The target is a Ner winged helix-turn-helix DNA-binding domain-containing protein from Gammaproteobacteria.

Target sequence: MMQQDWQSADIIAALKKRGTLLTAVSRNAGLASSTLTNALNRRWPKGERLIAEALGIAPEQIWPSRYR

Starting antibody Fv, numbered sequentially along each chain: VH: QVQLVQSGAEVKKPGASVKVSCKASGYTSEYGFVHWVRQAPGQGLEWMGTIFLGSGTANYAQKFQGRVSMTRDTSTSTVYMELSSLRYEDTAVYYCARGSNSVIPPPGGPGIDQLVYWGQGTLVTVSS VL: QSVLTQPASVSGSPGQSITISCTGTSSDVGNLDYVSWYQQHPGKAPKLMIYEVSKRPSGVSSRFSGSKSGNTASLTISGLQAEDEADYYCFSVARNFIYVFGGGTKLTVL

The predicted pose of the binder on its target:
Amino acid sequence: MMQQDWQSADIIAALKKRGTLLTAVSRNAGLASSTLTNALNRRWPKGERLIAEALGIAPEQIWPSRYR
Amino acid sequence: QVQLVQSGAEVKKPGASVKVSCKASGYTSEYGFVHWVRQAPGQGLEWMGTIFLGSGTANYAQKFQGRVSMTRDTSTSTVYMELSSLRYEDTAVYYCARGSNSVIPPPGGPGIDQLVYWGQGTLVTVSS
Amino acid sequence: QSVLTQPASVSGSPGQSITISCTGTSSDVGNLDYVSWYQQHPGKAPKLMIYEVSKRPSGVSSRFSGSKSGNTASLTISGLQAEDEADYYCFSVARNFIYVFGGGTKLTVL
């Protein structure tokens, strides 16, 4: 079964379940607050790993199309 | 079908340290969280902290800050919790717990921060 | 010590319904949108009964239901059975990967 990429809203909601925000994850990684938003819009393996870690799953579970 | 198997019971003196292991079998990932939860005899569940498997960093409950260290070994799918400067009130069963790897909203069931998988518990007794 | 307050005990007779409350007592806990509930029988590890306020994992009886209003989450057990006698804990994120259990509620089935 082919999994669909998560929508940005689903990623944001999942971070909110952990009491955090994408901007907080970005700042905690030493990046500017808005920088991790780039991973929502285009392939960026480092940013994808940062988001995936905060969600506790592999990046290919969030963006299957980016890791075929 | 994740199984979490913890190390055996320990007896320690006040002032010593204890290191409890939690080995995952079945599905494992280099991404995820493992929580440590303890329960003193006759008492409730107490969250101690969470380790992020990807980075190896951890967040600790304020009560344990400075006395607890959580680490992981990705090659053996094992996490560790070390509690130092043990006191009599640290006598408890220590559990590791983990969510499922699914974060897709229903119908996929509980997500990664819903503690579906629990270790069997490790009794640590602090006595002189 | 807990920012989630539960009654120490509740009781009911077989066949009745009971409700266990979990009230946030700190702004850090928020409105409990992601609360989960755990059942623990003596000598056993806890078992997830309800997640995300009202969702039930596969294998958990439909007699267990959850709800919330404001800063209070509720676990309701209908058709009480002897096997429901256990300790029950609510669990929530407080902030930025900091988590908290409620103090626990002992359910006695009379």
């Amino acid at each position: 079964m082919m999994q669909q990429d998560w929508q940005s809203a689903d990623i944001i909601a999942a971070l909110k379940k952990r009491g955090t925000l994408l901007t907080a994850v970005s700042r905690n990684a030493g990046l500017a607050s808005s920088t991790l938003t780039n991973a929502l819009n285009r392939r960026w393996p480092k940013g994808e790993r940062l988001i995936a870690e905060a969600l506790g799953i592999a990046p290919e579970q969030i963006w299957p199309s980016r890791y075929r | 079908q994740v199984q979490l198997v913890q190390s055996g019971a320990e007896v320690k003196k006040p002032g010593a340290s204890v290191k409890v292991s939690c080995k995952a079998s079945g599905y494992t990932s280099e991404y995820g969280f493992v929580h440590w939860v303890r329960q003193a005899p006759g008492q409730g569940l107490e969250w101690m902290g969470t380790i992020f498997l990807g980075s190896g960093t951890a967040n600790y409950a304020q009560k344990f800050q400075g006395r607890v260290s959580m680490t992981r070994d990705t090659s053996t799918s094992t996490v560790y919790m070390e509690l130092s400067s043990l006191r009599y009130e640290d006598t408890a069963v220590y559990y590791c717990a983990r969510g499922s790897n699914s974060v897709i909203p229903p119908p996929g069931g509980p997500g990664i921060d819903q503690l579906v998988y629990w270790g069997q518990g490790t009794l640590v007794t602090v006595s002189s | 010590q807990s920012v989630l307050t539960q009654p120490a005990s509740v009781s009911g007779s077989p066949g009745q319904s009971i409700t266990i409350s979990c009230t946030g007592t700190s702004s850090d806990v928020g409105n409990l949108d992601y609360v989960s509930w755990y059942q623990q029988h003596p000598g056993k590890a806890p078992k997830l009964m309800i997640y995300e306020v009202s969702k039930r994992p596969s294998g958990v009886s439909s007699r267990f239901s959850g709800s919330k209003s404001g800063n209070t989450a509720s676990l309701t057990i209908s058709g009480l059975q002897a096997e429901d006698e256990a300790d029950y804990y609510c669990f929530s994120v407080a902030r930025n990967f900091i988590y908290v259990f409620g103090g626990g509620t002992k359910l006695t089935v009379l």

Every structure and outcome here is a computational prediction, and none has been confirmed by experiment.

## Round 1: VH Gly32 and VL Phe97

The first swaps are VH p.Gly32Leu in CDR-H1 and VL p.Phe97Trp in CDR-L3. The starting design has no reliable pose, so neither old residue has known contacts. The pair is predicted to diminish binding. The variant's placement is also uncertain, leaving no structural explanation.

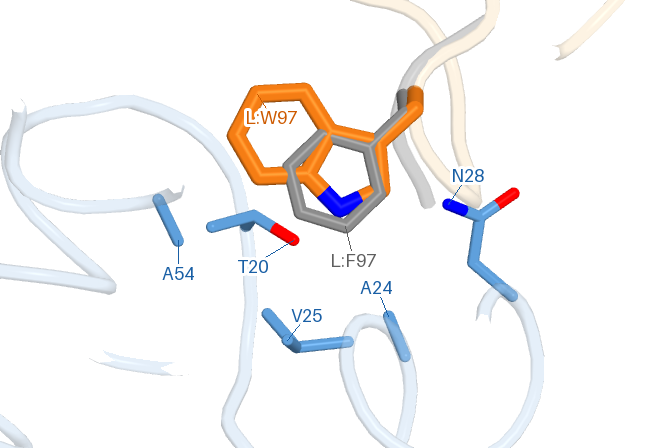
VL p.Phe97Trp with target Thr20, Asn28 and Ala54, the old binder overlaid on the new pose; old side chains are gray, new ones orange and target residues blue. Dashes in these pictures mark polar contacts in a single prediction; a bond that most other predictions lack is treated as absent in the text.

## Round 2: VH Gly54 and Gln114

VH p.Gly54Asn in CDR-H2 comes with VH p.Gln114Ala in CDR-H3, again at positions with no known partners. Predicted affinity is lower than at the start, and no dependable pose emerges to show why.

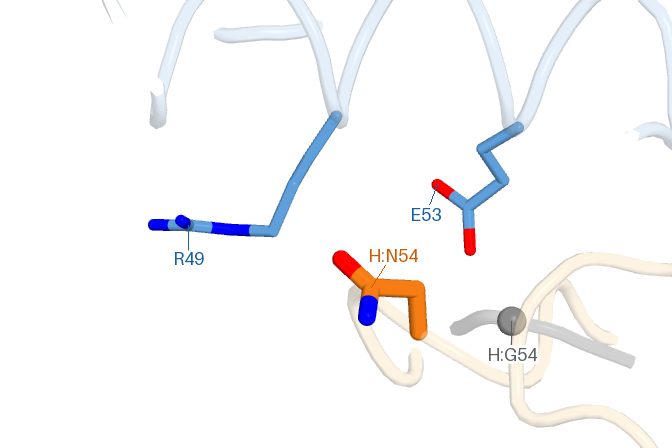
VH p.Gly54Asn with target Arg49 and Glu53.

## Round 3: VH Tyr31, Ser55 and Ile112

VH p.Tyr31Gln, p.Ser55Arg and p.Ile112Glu alter each heavy-chain CDR of the still unplaced starting design. This variant is expected to be a weaker binder. Its pose is unresolved too, so the starting sequence remains the working design.

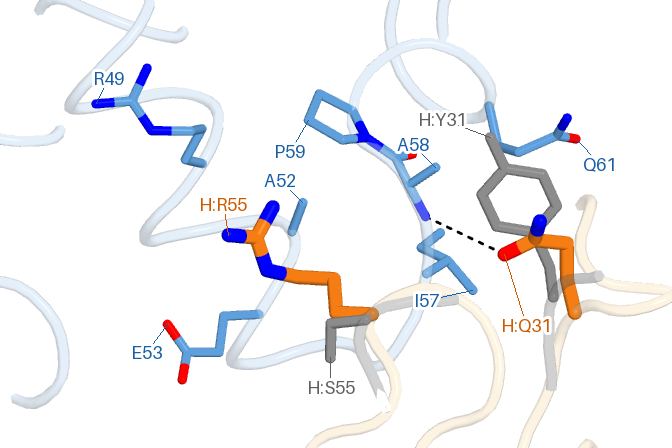
VH p.Tyr31Gln and p.Ser55Arg with target Arg49, Glu53 and Ile57, the old binder overlaid on the new pose.

## Round 4: VH Phe33, Gly99 and Ile112

VH p.Phe33His in CDR-H1 joins VH p.Gly99Glu and p.Ile112Phe in CDR-H3. None of the old residues has assignable contacts. Together the swaps are predicted to boost binding greatly, and all three enter the working design.

A clear pose now appears around the target's helical Arg18. VH Glu99 forms a salt bridge with it, while VH His33 hydrogen bonds to it and to the backbone of target Glu53, and rests against target Arg18 and Gly56. VH Phe112 lies against target Ala14, Lys17, Arg18 and Leu55. Giving the arginine charged and polar partners plausibly anchors the complex, though this round cannot divide the credit.

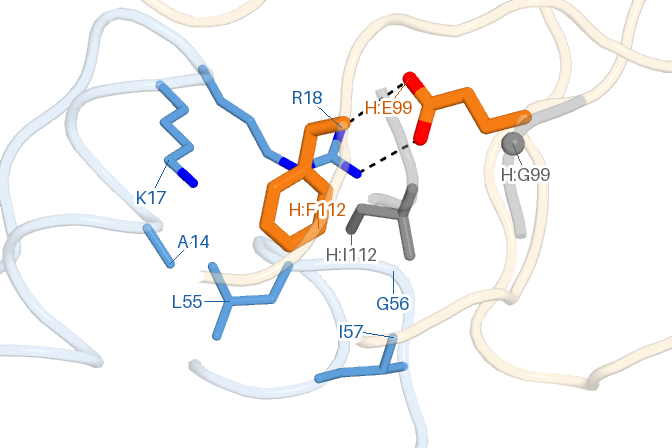
VH p.Ile112Phe and p.Gly99Glu with target Ala14, Lys17, Arg18 and Leu55.

## Round 5: VH Gly108 and Phe112, VL Tyr34

The swaps are VH p.Gly108Asn, VH p.Phe112Tyr and VL p.Tyr34Glu. VH Gly108 has no stable partner, VH Phe112 covers the patch just described, and VL Tyr34 in CDR-L1 leans on target Lys16 and Lys17. Predicted affinity is much lower, and the pose becomes unreliable again. Removing an aromatic ring from the lysines' long side chains may be costly, but any of the swaps could be responsible.

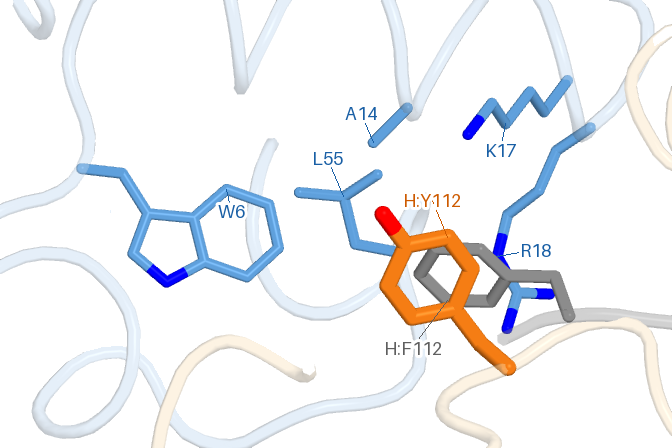
VH p.Phe112Tyr with target Trp6, Ala14, Lys17, Arg18 and Leu55.

## Round 6: VH Pro105, VL Val93 and Tyr99

VH p.Pro105Thr changes a CDR-H3 residue that grazes target Gln3. In CDR-L3, VL p.Val93Ile replaces a valine against target Gly19, and VL p.Tyr99Asp replaces a tyrosine that brushes target Arg18. The combination is expected to be a weaker binder.

VH Thr105 stays peripheral, VL Ile93 shifts onto target Arg18, and VL Asp99 forms a salt bridge with that arginine. Elsewhere, some packing is gained and some lost. Since VH Glu99 already pairs with the arginine, another acid may add too little to repay the cost of shedding its water.

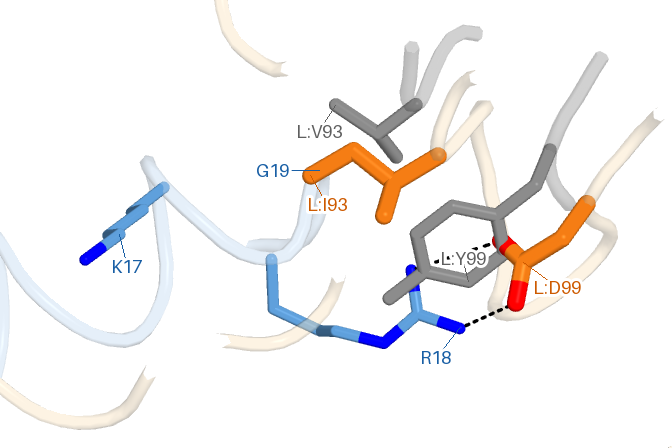
VL p.Val93Ile and p.Tyr99Asp with target Lys17, Arg18 and Gly19.

## Round 7: VH Tyr31

VH p.Tyr31Glu replaces a ring that lies across target Ala52, Ile57, Ala58 and Pro59. This lone swap is predicted to diminish binding sharply.

The glutamate reaches target Ile57, Ala58 and Gln61 and hydrogen bonds to the Ala58 backbone, but leaves Ala52 and Pro59. VH His33 and Ser55 also lose their hydrogen bonds to target Glu53. A flexible, charged side chain seems a poor substitute for a broad ring on this nonpolar patch.

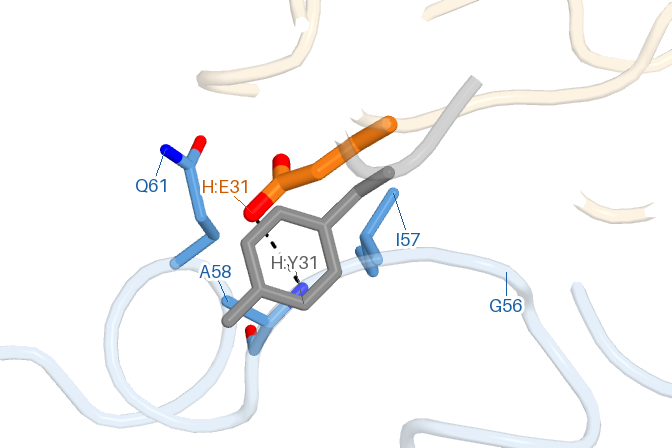
VH p.Tyr31Glu with target Ile57, Ala58 and Gln61, the old binder overlaid on the new pose.

## Round 8: VH Tyr31 and Gly54, VL Tyr34

VH p.Tyr31Met and VL p.Tyr34Asp replace the rings on the target's nonpolar patch and lysines, respectively, while VH p.Gly54Tyr enlarges a residue that skims target Glu53. The result is expected to be a far weaker binder.

VH Met31 retains only target Ile57, VH Tyr54 finds no lasting partner, and VL Asp34 hardly reaches target Lys17. Lost aromatic packing is a likely cause, although the effects cannot be separated.

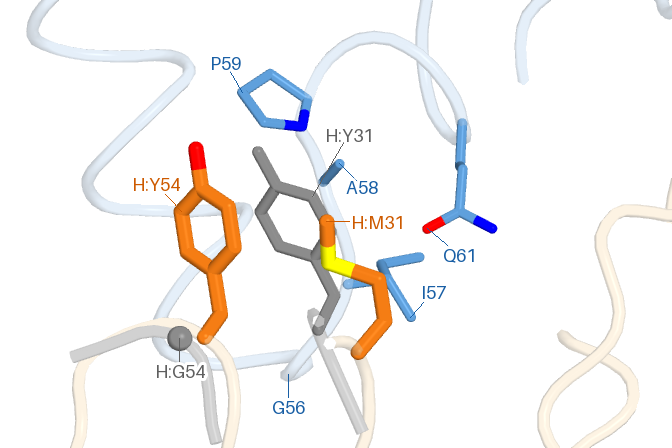
VH p.Tyr31Met and p.Gly54Tyr with target Ile57, Ala58 and Pro59, the old binder overlaid on the new pose.

## Round 9: VH Tyr31 and VL Val93

VH p.Tyr31Phe removes the hydroxyl from the ring on the nonpolar patch, and VL p.Val93Ile lengthens the residue beside target Gly19. Predicted affinity is lower.

VH Phe31 preserves the tyrosine's packing and adds target Arg49, while VL Ile93 again moves to target Arg18. Keeping a ring may be why the loss is milder than in rounds 7 and 8. The contacts do not reveal whether the missing hydroxyl or the larger isoleucine causes it.

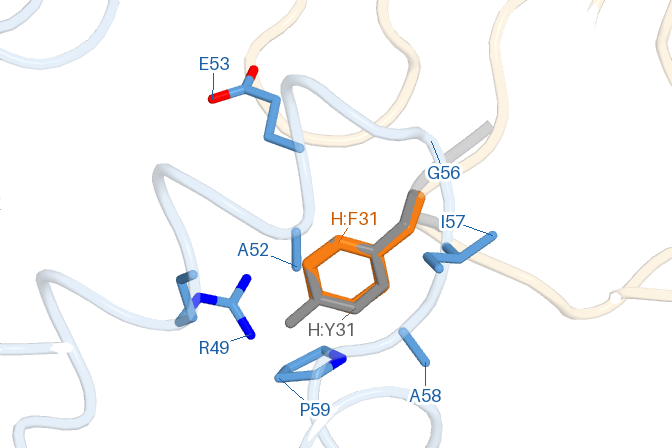
VH p.Tyr31Phe with target Arg49, Ala52, Ile57, Ala58 and Pro59.

## Round 10: VL Phe97

VL p.Phe97Tyr adds a hydroxyl to a ring nestled against target Arg18, Thr20 and Ala54; the residue also forms a backbone-to-backbone hydrogen bond with that arginine. Predicted affinity is essentially unchanged, and the working design keeps phenylalanine.

The tyrosine preserves these contacts and adds a hydrogen bond to the target's Ala54 backbone. That bond may simply replace one with water, yielding little net gain.

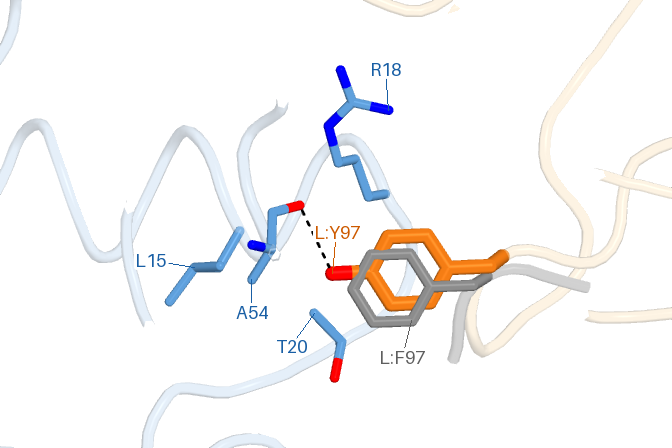
VL p.Phe97Tyr with target Leu15, Arg18, Thr20 and Ala54.

## Round 11: VH His33

VH p.His33Phe restores the starting residue where histidine hydrogen bonds to target Arg18 and the Glu53 backbone. The reversion is predicted to diminish binding greatly.

Phenylalanine still sits against target Arg18 and Gly56, but its ring can make neither hydrogen bond. This isolates one swap from round 4 and suggests that histidine's ring nitrogens matter as well as its shape.

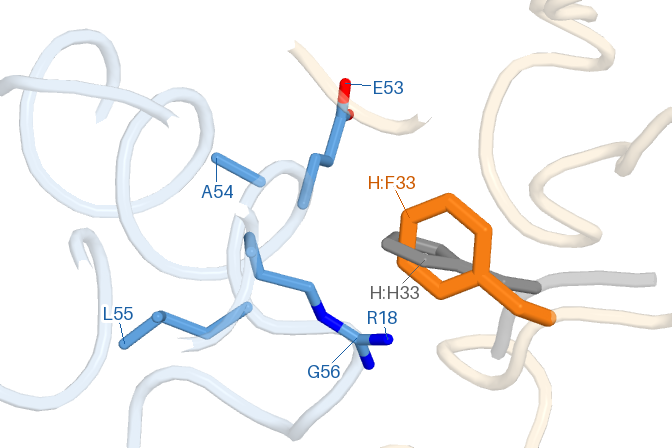
VH p.His33Phe with target Arg18, Glu53 and Gly56.

## Round 12: VH Pro107

VH p.Pro107Ser changes a CDR-H3 residue with no persistent target contact. The variant is expected to be a stronger binder and becomes the working design.

The serine only brushes target Asp10, which VH Pro106 stops packing against. However, VH Phe112 gains target Trp6 and Ile57, and VL Tyr99 hydrogen bonds to target Arg18. The benefit is probably indirect: removing a rigid proline may let the loop settle differently.

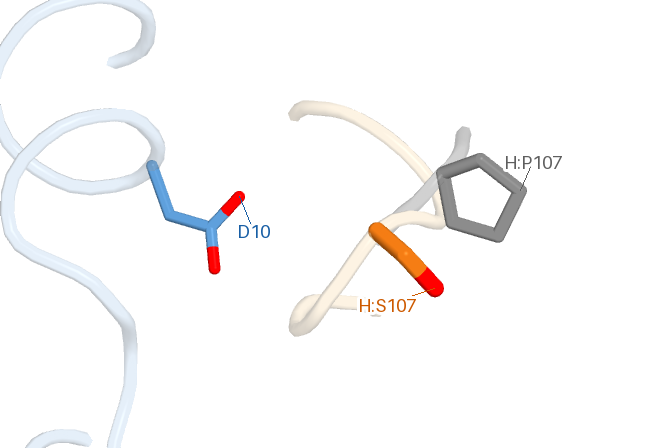
VH p.Pro107Ser with target Asp10.

## Round 13: VH Ser55, VL Arg95 and Tyr99

The swaps are VH p.Ser55Lys, VL p.Arg95Gly and VL p.Tyr99His. VH Ser55 hydrogen bonds to target Glu53, VL Arg95 grazes target Gly19, and VL Tyr99 hydrogen bonds to target Arg18. Predicted affinity is far lower.

VH Lys55 meets target Glu53 through packing and a backbone hydrogen bond, but forms no salt bridge. VL Gly95 remains marginal, VL His99 loses steady contact, and VL Val93 leaves target Arg18. Reduced support around the arginine may contribute, though no swap is isolated.

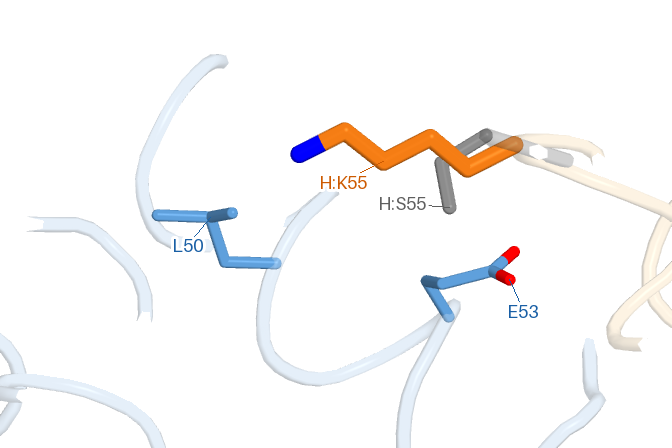
VH p.Ser55Lys with target Leu50 and Glu53.

## Round 14: VH Tyr31

VH p.Tyr31Pro replaces a tyrosine that now hydrogen bonds to target Arg49 and spans Arg49, Ala52, Glu53 and Ile57 through Pro59. A much weaker binder is expected.

Proline reaches only target Ile57 and Ala58. As with glutamate and methionine, the shrunken footprint suggests that this surface needs a large aromatic side chain.

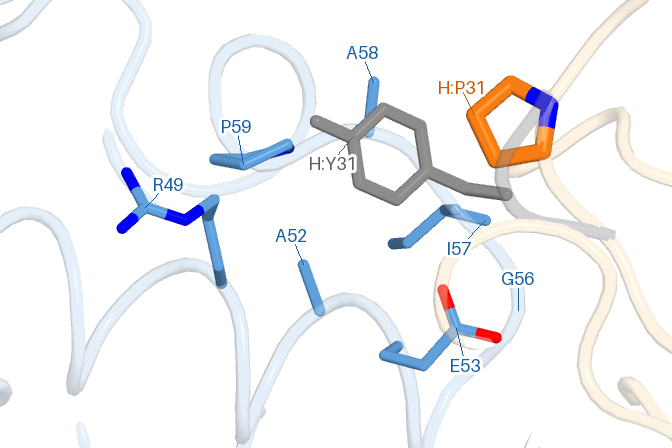
VH p.Tyr31Pro with target Arg49, Ala52, Ile57, Ala58 and Pro59.

## Round 15: VH Glu99

VH p.Glu99Ala removes the acid paired with target Arg18. The swap is predicted to diminish binding, and glutamate stays.

Alanine makes no lasting target contact, and VH His33 stops packing against the arginine. The salt bridge therefore appears useful, perhaps partly because it positions target Arg18 for the histidine.

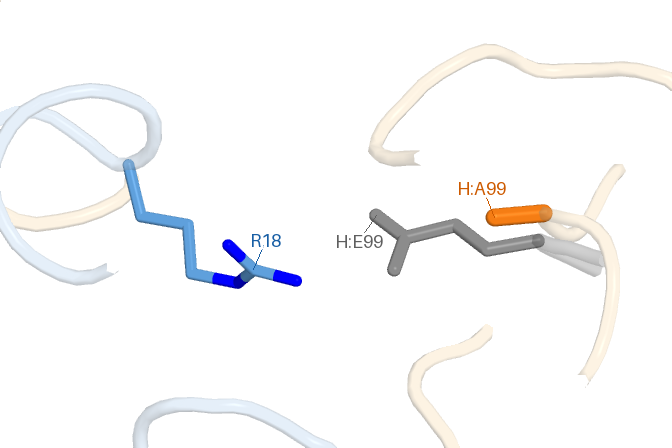
VH p.Glu99Ala with target Arg18.

## Round 16: VH Phe52 and Phe112

VH p.Phe52Met changes a CDR-H2 residue that lightly touches target Glu53 and Ala54. VH p.Phe112Gly removes a ring lying against target Trp6, Ala14, Arg18, Leu55 and Ile57, on a residue whose backbone hydrogen bonds to target Lys17. Predicted affinity is higher, and both swaps join the working design.

VH Met52 remains marginal, and VH Gly112 only skims target Arg18. Meanwhile, the backbone of VH Gly109 bonds to target Lys17, VH Tyr31 gains target Gly56, and VH Ser55 packs against target Glu53. The hydrogen bonds from VL Asn96 to target Thr20 and VL Tyr99 to target Arg18 disappear. A more flexible CDR-H3 may fit better, but the contacts do not clearly explain the gain, and neither swap can claim it alone.

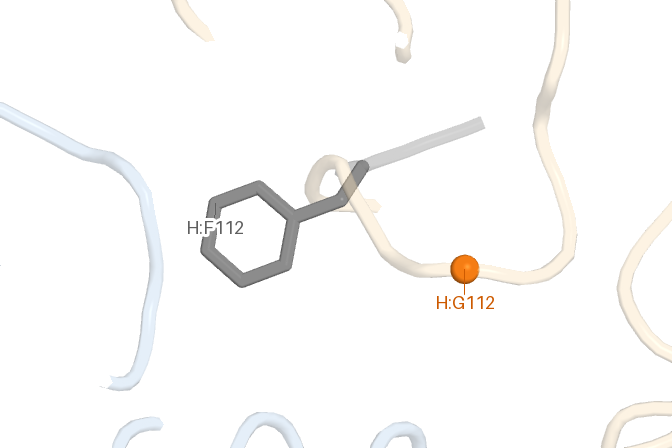
VH p.Phe112Gly, the old binder overlaid on the new pose, with no target residue near enough to draw.

## Round 17: VH His33

VH p.His33Glu replaces the histidine that hydrogen bonds to target Arg18 and the Glu53 backbone while resting against Arg18, Ala54 and Gly56. This is predicted to diminish binding severely.

Glutamate forms a salt bridge with target Arg18 but loses the packing and the backbone bond, and VH Tyr31 slips off target Ala52, Glu53 and Gly56. Taken with round 11, this suggests that the position needs both a ring and hydrogen-bonding ability.

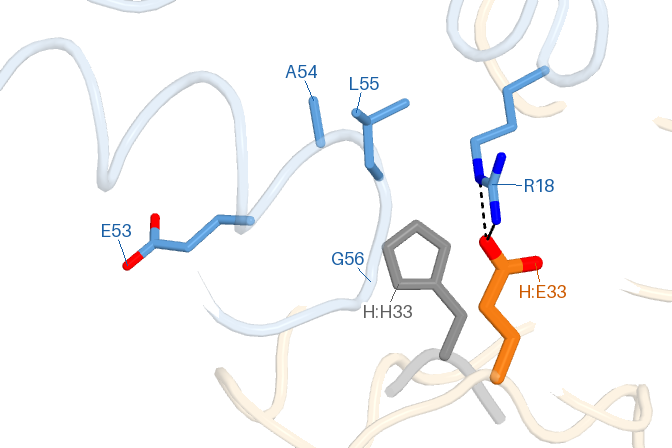
VH p.His33Glu with target Arg18, Glu53, Ala54 and Gly56.

## The resulting design

The best design comes from round 16 and carries VH p.Phe33His, p.Phe52Met, p.Gly99Glu, p.Pro107Ser and p.Ile112Gly, with VL unchanged. It has a confidently modelled interface and is expected to be a far stronger binder than the start.

Final sequence: VH: QVQLVQSGAEVKKPGASVKVSCKASGYTSEYGHVHWVRQAPGQGLEWMGTIMLGSGTANYAQKFQGRVSMTRDTSTSTVYMELSSLRYEDTAVYYCARESNSVIPPSGGPGGDQLVYWGQGTLVTVSS VL: QSVLTQPASVSGSPGQSITISCTGTSSDVGNLDYVSWYQQHPGKAPKLMIYEVSKRPSGVSSRFSGSKSGNTASLTISGLQAEDEADYYCFSVARNFIYVFGGGTKLTVL

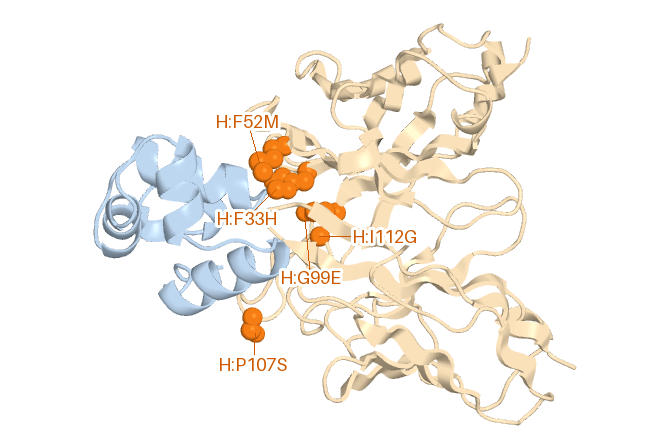
The whole final complex, with the target pale blue, the binder pale orange and side chains that differ from the start as orange spheres.

## What this target wants

The predictions favor a binder centered on target Arg18, with histidine at VH 33 for packing and hydrogen bonds, and glutamate at VH 99 for a salt bridge. They also favor tyrosine at VH 31, spread over target Ala52, Glu53 and Gly56 through Pro59. At VL 97, phenylalanine and tyrosine serve about equally against target Arg18, Thr20 and Ala54.

In the final model, target Lys17 pairs with VH Asp113 and VL Glu52, and VL Asn96 bonds backbone to backbone with target Gly19, although these binder positions are never varied. VL Tyr34 and Val93 add packing nearby and seem worth keeping, but are changed only alongside other residues. Within CDR-H3, the predictions favor serine at VH 107 and, together with VH Met52, glycine at VH 112.

The predictions disfavor nonaromatic residues at VH 31, a purely nonpolar ring or an acid at VH 33, and loss of the acid at VH 99. They also caution against giving up ring packing for charge: both variants that add a salt bridge to target Arg18 at the expense of a ring have lower predicted affinity.